Engineer: The target is a 2Fe-2S ferredoxin-type domain-containing protein from Alphaproteobacteria: MDTQKITFSFVSPDGDRQDVTASPGETVMQVAYQHGIEGIAAECGGSMSCGTCHVVLDAAAFERLDAPTEGEIEMLDLVSSARQPTSRLSCQVKVSEGLAGASVHIPESQF

The starting design is a 93-residue minibinder: QYRNFSRREAREIIAYSRRRAIFFSDFARRHRELRAGGGALPRADVLSTRREIKRLVHIVNHLLKQFRNDPELFRELRELQMDYAFYFHILLQ

Computed backbone of the complex, before any changes:
């Protein structure tokens, strides 16, 4: 079985960094839930549209990953007043090689 | 764009929004069911409903900022926001 793990980091609003290792195919939201990351998945239990899954990717990672769909862009506009150019909904970001070494910033407020 | 609201006004908006949520929930459910069967609700109705949801969420987002230090109202507004966002997401499908 070829199980390739991807390592990336969550960065809290305070600047605290937590490195995580995850399997391809998981979502960033799922990984955050599994590692007890605050500020992501606090309310999302299975809701693909919850505003608490908003994250901001570093520019390099954002460019390496698949672009957000038009639907994801609509949802970001709806639920995030602090949206950045590299904002994503973490439930829509799959763990892949493009995420290796990335910084996933947790916004100070999901609003 | 929005003025500040009193606590009473915010509760009236919440109450109204909860009543509309019943309609949005049913509308979203019917949309999902019809799409699964290869059908659809009228496009104009879907777009109109999405616009209404978005308009109400914008008001709720304003209230969340205004009442960020009021735990009870904030929790209620967050619940509304999450429900509305879910219905909106279904209607994007």
């Amino acid at each position: 079985m070829d199980t390739q793990k991807i390592t990336f980091s969550f960065v809290s609003p305070d600047g605290d960094r937590q490195d995580v290792t995850a399997s391809p195919g998981e979502t960033v939201m799922q990984v955050a839930y599994q590692h007890g990351i605050e500020g992501i998945a606090a309310e999302c239990g299975g809701s693909m549209s919850c505003g608490t899954c908003h994250v901001v990717l570093d520019a390099a990672a954002f460019e390496r990953l698949d672009a957000p769909t038009e639907g994801e862009i609509e949802m970001l506009d709806l639920v995030s007043s602090a949206r950045q150019p590299t904002s994503r909904l973490s439930c829509q970001v799959k763990v892949s090689e493009g995420l290796a070494g990335a910084s996933v910033h947790i916004p100070e407020s999901q609003f | 764009q929005y003025r500040n609201f009193s606590r009473r006004e915010a509760r009236e908006i919440i109450a109204y929004s909860r009543r509309r949520a019943i309609f949005f929930s049913d509308f979203a459910r019917r949309h999902r069911e019809l799409r699964a069967g290869g059908g659809a609700l009228p496009r104009a109705d879907v777009l109109s409903t999405r616009r209404e949801i978005k308009r109400l969420v914008h008001i709720v987002n304003h209230l969340l900022k205004q009442f960020r230090n009021d735990p009870e109202l904030f929790r209620e507004l967050r619940e509304l926001q999450m429900d509305y966002a879910f219905y909106f997401h279904i209607l994007l499908q």

Where do they meet?

Analyst: Binder helices 2 and 3 cover a target helix bearing E74, M75 and L78, and reach loop residues including E43, M48 and F111. Every structure and effect on binding here is computed, not measured.

Engineer: With the start as our working design, how does predicted affinity change with A to H at position 85?

Analyst: It holds about steady, so alanine stays. On helix 3, A85 only grazes target S49, M75, L78 and V79. Histidine rests against target C50 and L78 and hydrogen-bonds to the C50 backbone, but binder Q81 leaves target F111, possibly offsetting the gain.

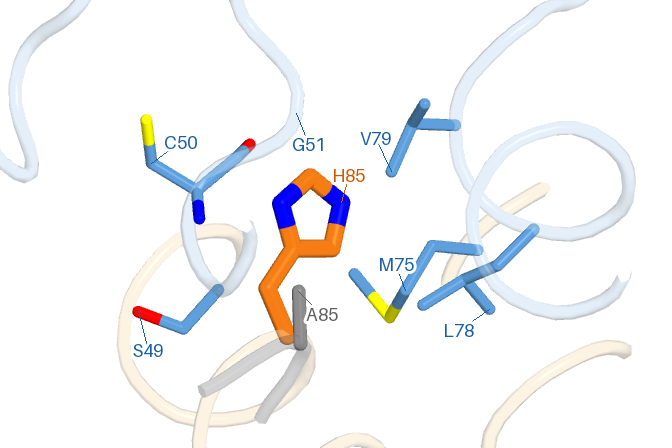
A to H at position 85, with the old side chain gray, the new one orange, and target residues including C50 and L78 blue. Throughout, dashed lines are the polar contacts of just the one model drawn; the text follows the consensus of the predictions, so the two can differ.

Engineer: Does S to D at position 48 strengthen, weaken or preserve binding?

Analyst: Roughly preserves it, by this estimate. Neither residue holds a target contact from this spot on helix 2, and serine stays.

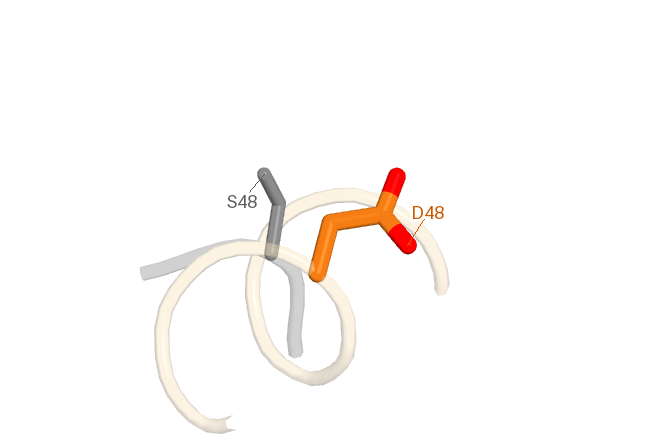
S to D at position 48, with no target residue close enough to draw.

Engineer: Is the mutant with F to W at position 88 better, worse or tied?

Analyst: Far worse in the prediction. F88, on helix 3, lies against target E74, M75 and L78. Tryptophan may be too bulky there, but the mutant cannot be placed reliably on the target, so that is a guess.

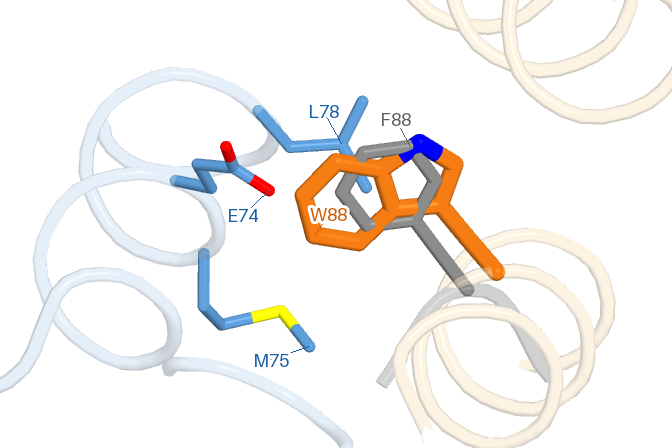
F to W at position 88, beside target E74, M75 and L78.

Engineer: Up, down or flat: binding after L to I at position 64?

Analyst: Essentially flat, as modelled, so leucine stays. Both hydrophobic isomers reach target F111 from helix 2, though binder Q81 loses its contact with that ring.

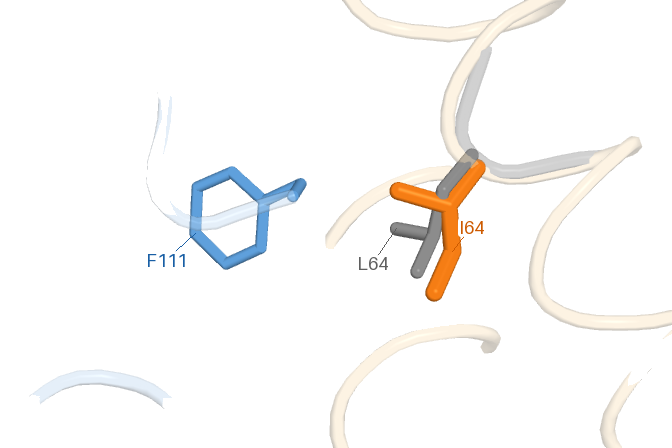
L to I at position 64, beside target F111.

Engineer: Does F to R at position 74 make a stronger binder or a weaker one?

Analyst: A weaker one is predicted. F74, on helix 3, leans on target F111. A charged side chain may suit that aromatic neighbour poorly, but the mutant's placement is too uncertain to tell.

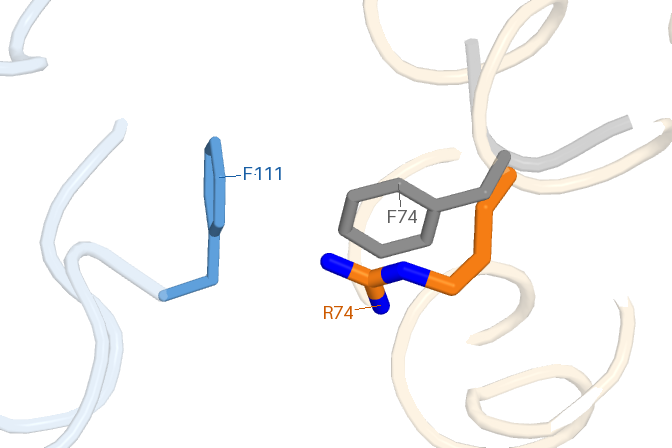
F to R at position 74, with target F111.

Engineer: Does V to A at position 57 hurt or help?

Analyst: Neither, by the prediction, so valine stays. The smaller alanine still meets target L78 from helix 2. Binder K54 gains a salt bridge to target D77 and binder H58 a hydrogen bond to its backbone, without a clear benefit.

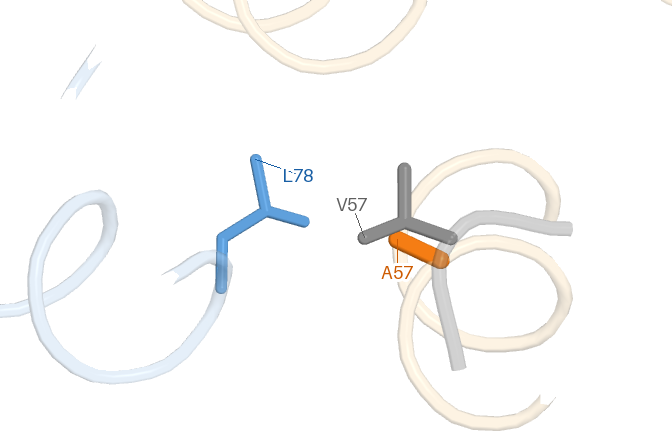
V to A at position 57, beside target L78.

Engineer: What happens to predicted affinity with R to E at position 43?

Analyst: It hardly moves, and arginine stays. This helix 2 position has no lasting target contact with either residue, which probably explains why reversing its charge is tolerated.

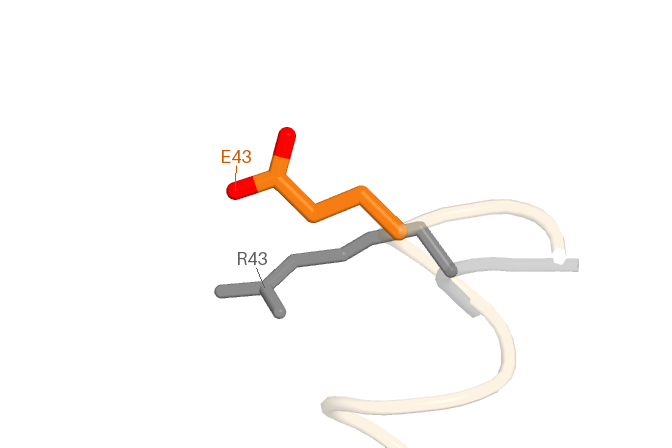
R to E at position 43, with no target residue within drawing range.

Engineer: What is your best estimate for A to R at position 85?

Analyst: It greatly strengthens predicted binding, and this mutant becomes the working design. Where alanine scarcely reaches the target, arginine lies along L78 and hydrogen-bonds to S80 and the backbones of C50 and L78. Its length and multiple hydrogen-bond donors plausibly let it link the target's loop and helix, whereas histidine bonds only to the loop.

Elsewhere, binder K54 and H58 gain bonds to target D77, and binder Q81 to target S80. Binder L64, F74 and Q81 all draw away from target F111, so the effect extends beyond one side chain.

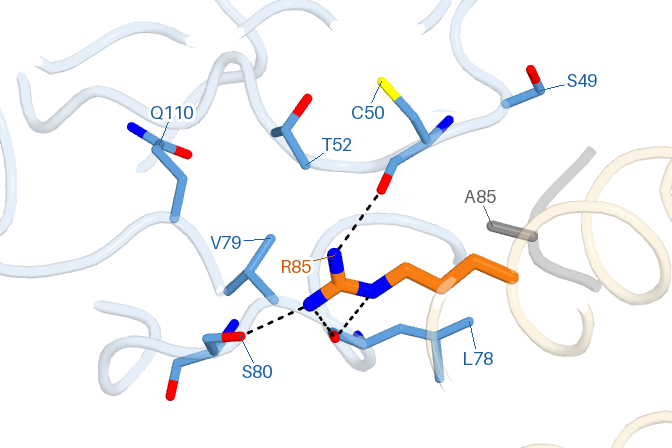
A to R at position 85, among target residues including C50, L78, S80 and Q110.

Engineer: Better, worse or tie for R to K at position 50?

Analyst: A predicted tie, so arginine stays. Either positive side chain forms a salt bridge from helix 2 to target E74. Binder K54 loses its own bridge to E74 and binder H89 leaves target M75, at little apparent cost.

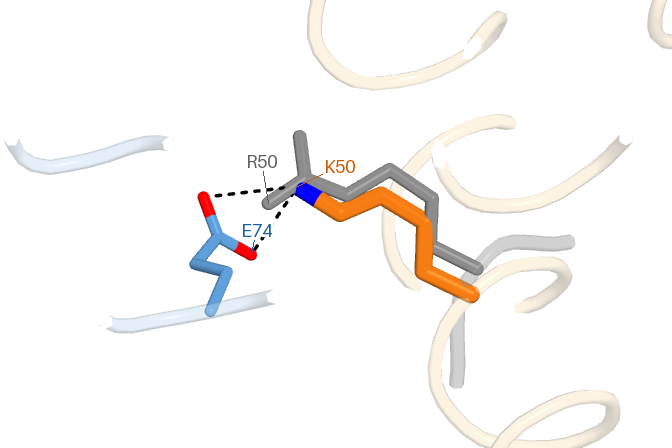
R to K at position 50, beside target E74.

Engineer: Is binding up, down or flat after R to T at position 85?

Analyst: Sharply down in the prediction. Threonine touches target C50 and L78 but makes none of arginine's hydrogen bonds, presumably because it is too short. Binder N61 also loses its bond to the L78 backbone, and new contacts elsewhere do not compensate.

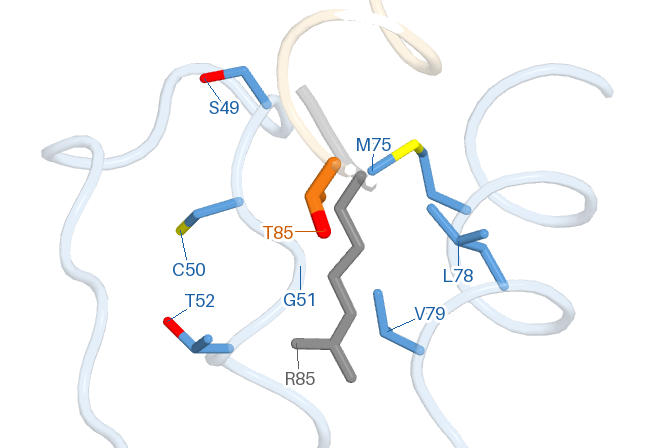
R to T at position 85, among target residues including C50 and L78.

Engineer: Stronger or weaker with L to G at position 64?

Analyst: Stronger, as computed, and G64 joins R85 in the working design. By now L64 only brushes target F111, and glycine has no stable target contact. Binder R68 gains a hydrogen bond to the F111 backbone, Q81 returns to F111, and N61 settles against target S80, although binder Q81 and R85 lose their bonds to S80. Removing the side chain may let its neighbours fit better, so the benefit appears indirect.

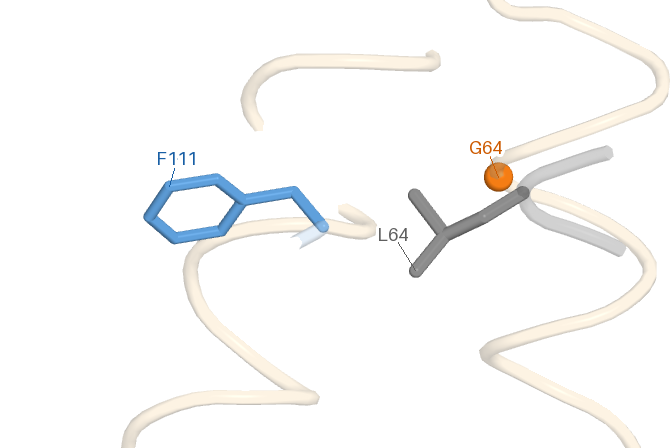
L to G at position 64, with target F111.

Engineer: Say whether T to V at position 49 hurts or helps.

Analyst: Neither, as modelled, and threonine stays. Trading a hydroxyl for a methyl here on helix 2 leaves the position without a persistent target partner, as before.

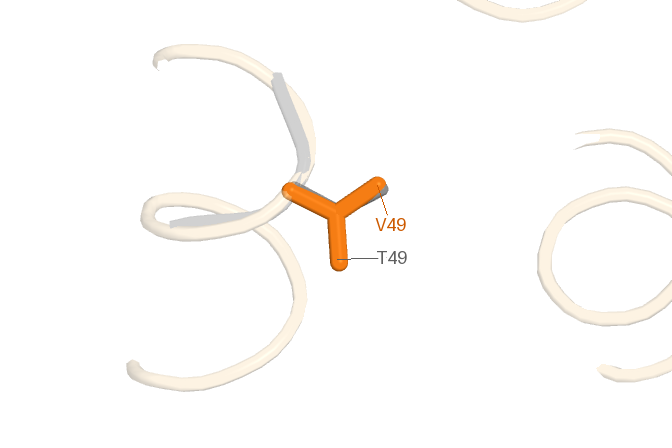
T to V at position 49, with no target residue near enough to show.

Engineer: Describe predicted affinity after F to L at position 74.

Analyst: It falls, so phenylalanine stays. F74 now only skims target F111, while leucine sits against it. Despite this and other new contacts, binder K65 and R68 lose their bonds to the backbones of target S80 and F111, and binder M82 leaves target C50. Closer local packing may come at the expense of the surrounding fit.

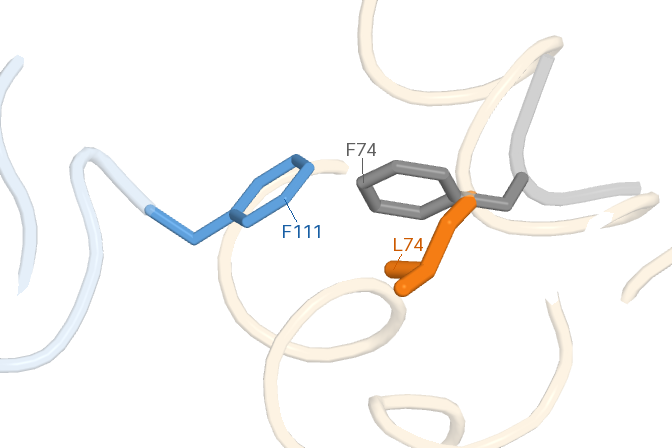
F to L at position 74, beside target F111.

Engineer: Would F to I at position 88 strengthen, weaken or preserve binding?

Analyst: Weaken it greatly, by this estimate. Phenylalanine spans target E74, M75 and L78, whereas isoleucine reaches only L78. Nearby, binder H89 loses target M75 and binder L92 loses target G71, suggesting that the ring helps seat this whole stretch.

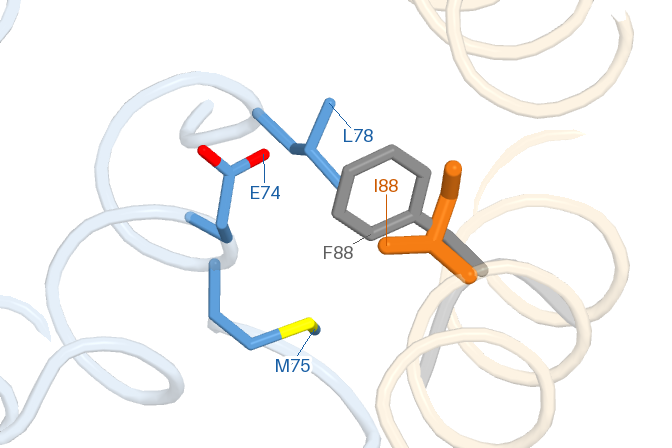
F to I at position 88, with target E74, M75 and L78.

Engineer: How would you tag F to L at position 88: better, worse or tie?

Analyst: Much worse, as predicted. Leucine keeps target M75 and L78 but misses E74, and helix 2 loses polar contacts with target D77 and V79. With tryptophan and isoleucine also faring badly, phenylalanine's size and flat shape seem to matter beyond hydrophobicity.

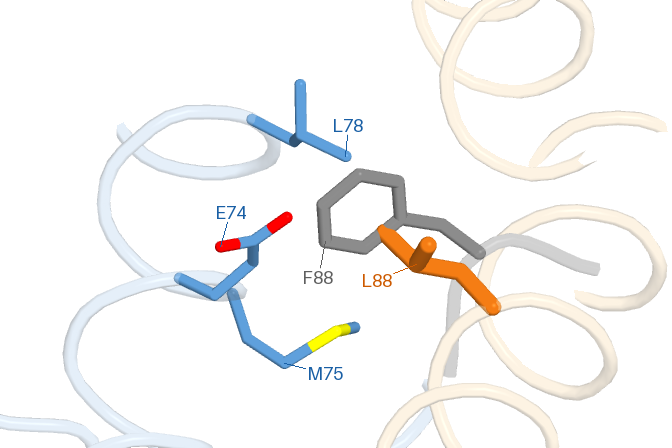
F to L at position 88, with target E74, M75 and L78.

Engineer: Up, down or flat for R to S at position 85?

Analyst: Predicted binding is far down. In the working design, arginine bonds to the backbones of target C50, L78 and Q110. Serine merely touches C50, and binder R78 loses its salt bridge to target E43. As with threonine, a short polar side chain apparently cannot replace arginine's reach.

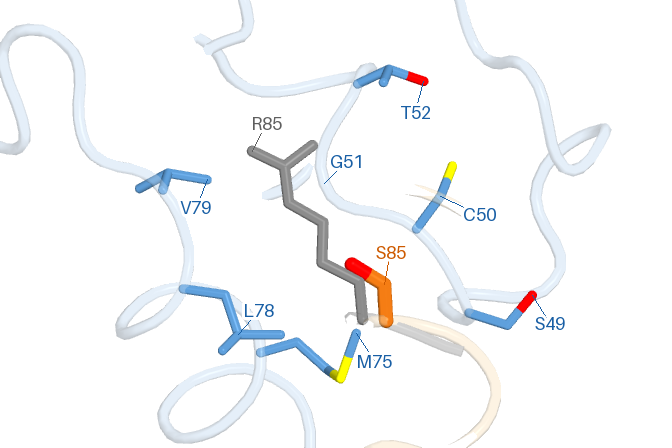
R to S at position 85, among target residues including C50 and L78.

Engineer: Is the binder stronger or weaker with L to F at position 92?

Analyst: It is expected to be much weaker. L92, near the end of helix 3, nestles against target G71, E74 and M75. Phenylalanine trades M75 for target E70, and binder R85 loses its bond to target Q110. The larger ring may not fit where leucine sits.

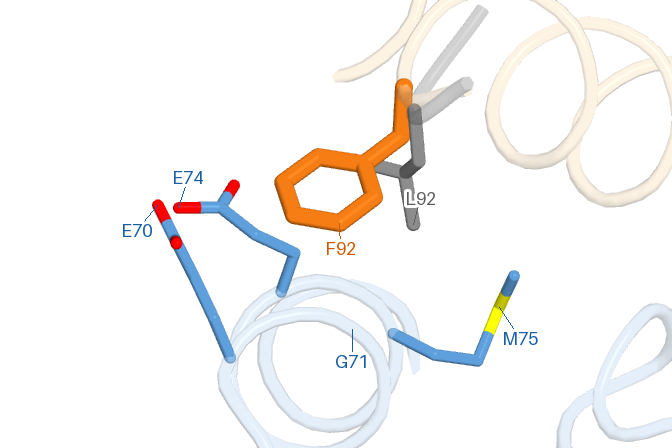
L to F at position 92, with target E70, G71, E74 and M75.

Engineer: Does L to K at position 92 help or hurt?

Analyst: It hurts predicted binding badly, so leucine stays. Lysine bonds to the target G71 backbone and touches E74, but forms no salt bridge. Both this position and binder F88 lose target M75. Since both replacements for leucine give up M75, covering that methionine looks important.

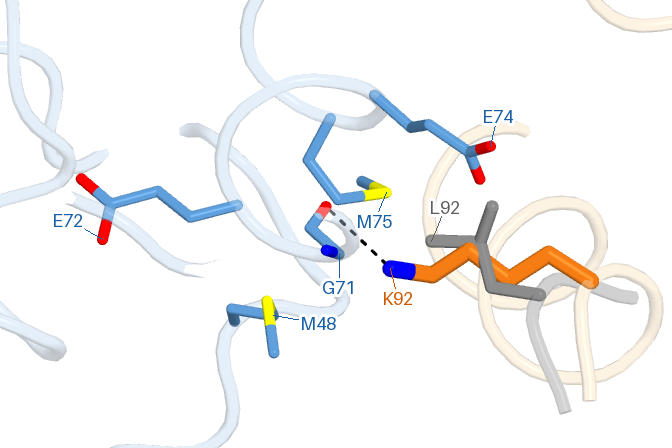
L to K at position 92, among target residues including G71, E74 and M75.

Engineer: Which design is best overall?

Analyst: The one with two mutations, A to R at position 85 and L to G at position 64. Its predicted binding is far better than the start's, and its interface is modelled with confidence: QYRNFSRREAREIIAYSRRRAIFFSDFARRHRELRAGGGALPRADVLSTRREIKRLVHIVNHLGKQFRNDPELFRELRELQMDYRFYFHILLQ

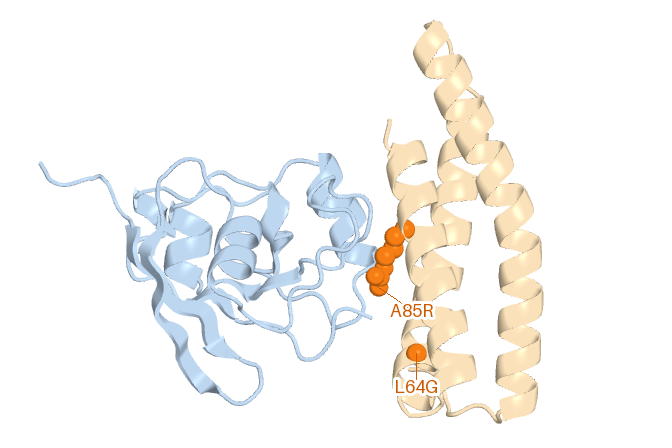
The final complex, with the target pale blue, the binder pale orange and the changed positions as orange spheres.

Engineer: What does this target want from a binder?

Analyst: The predictions favor three anchors on helix 3: arginine at 85 to reach the backbones of target C50, L78 and Q110, phenylalanine at 88 to span E74, M75 and L78, and leucine at 92 to cover G71, E74 and M75. Around them, binder R50, K54 and R78 pair with the acidic target residues E74, D77 and E43. Near target F111, they favor phenylalanine at 74 over leucine or arginine and, with R85 present, glycine over leucine at 64.

They disfavor short side chains at 85, aliphatic residues or a larger ring at 88, and phenylalanine or lysine at 92. The mutations at binder positions 43, 48 and 49, outside the interface, make little predicted difference.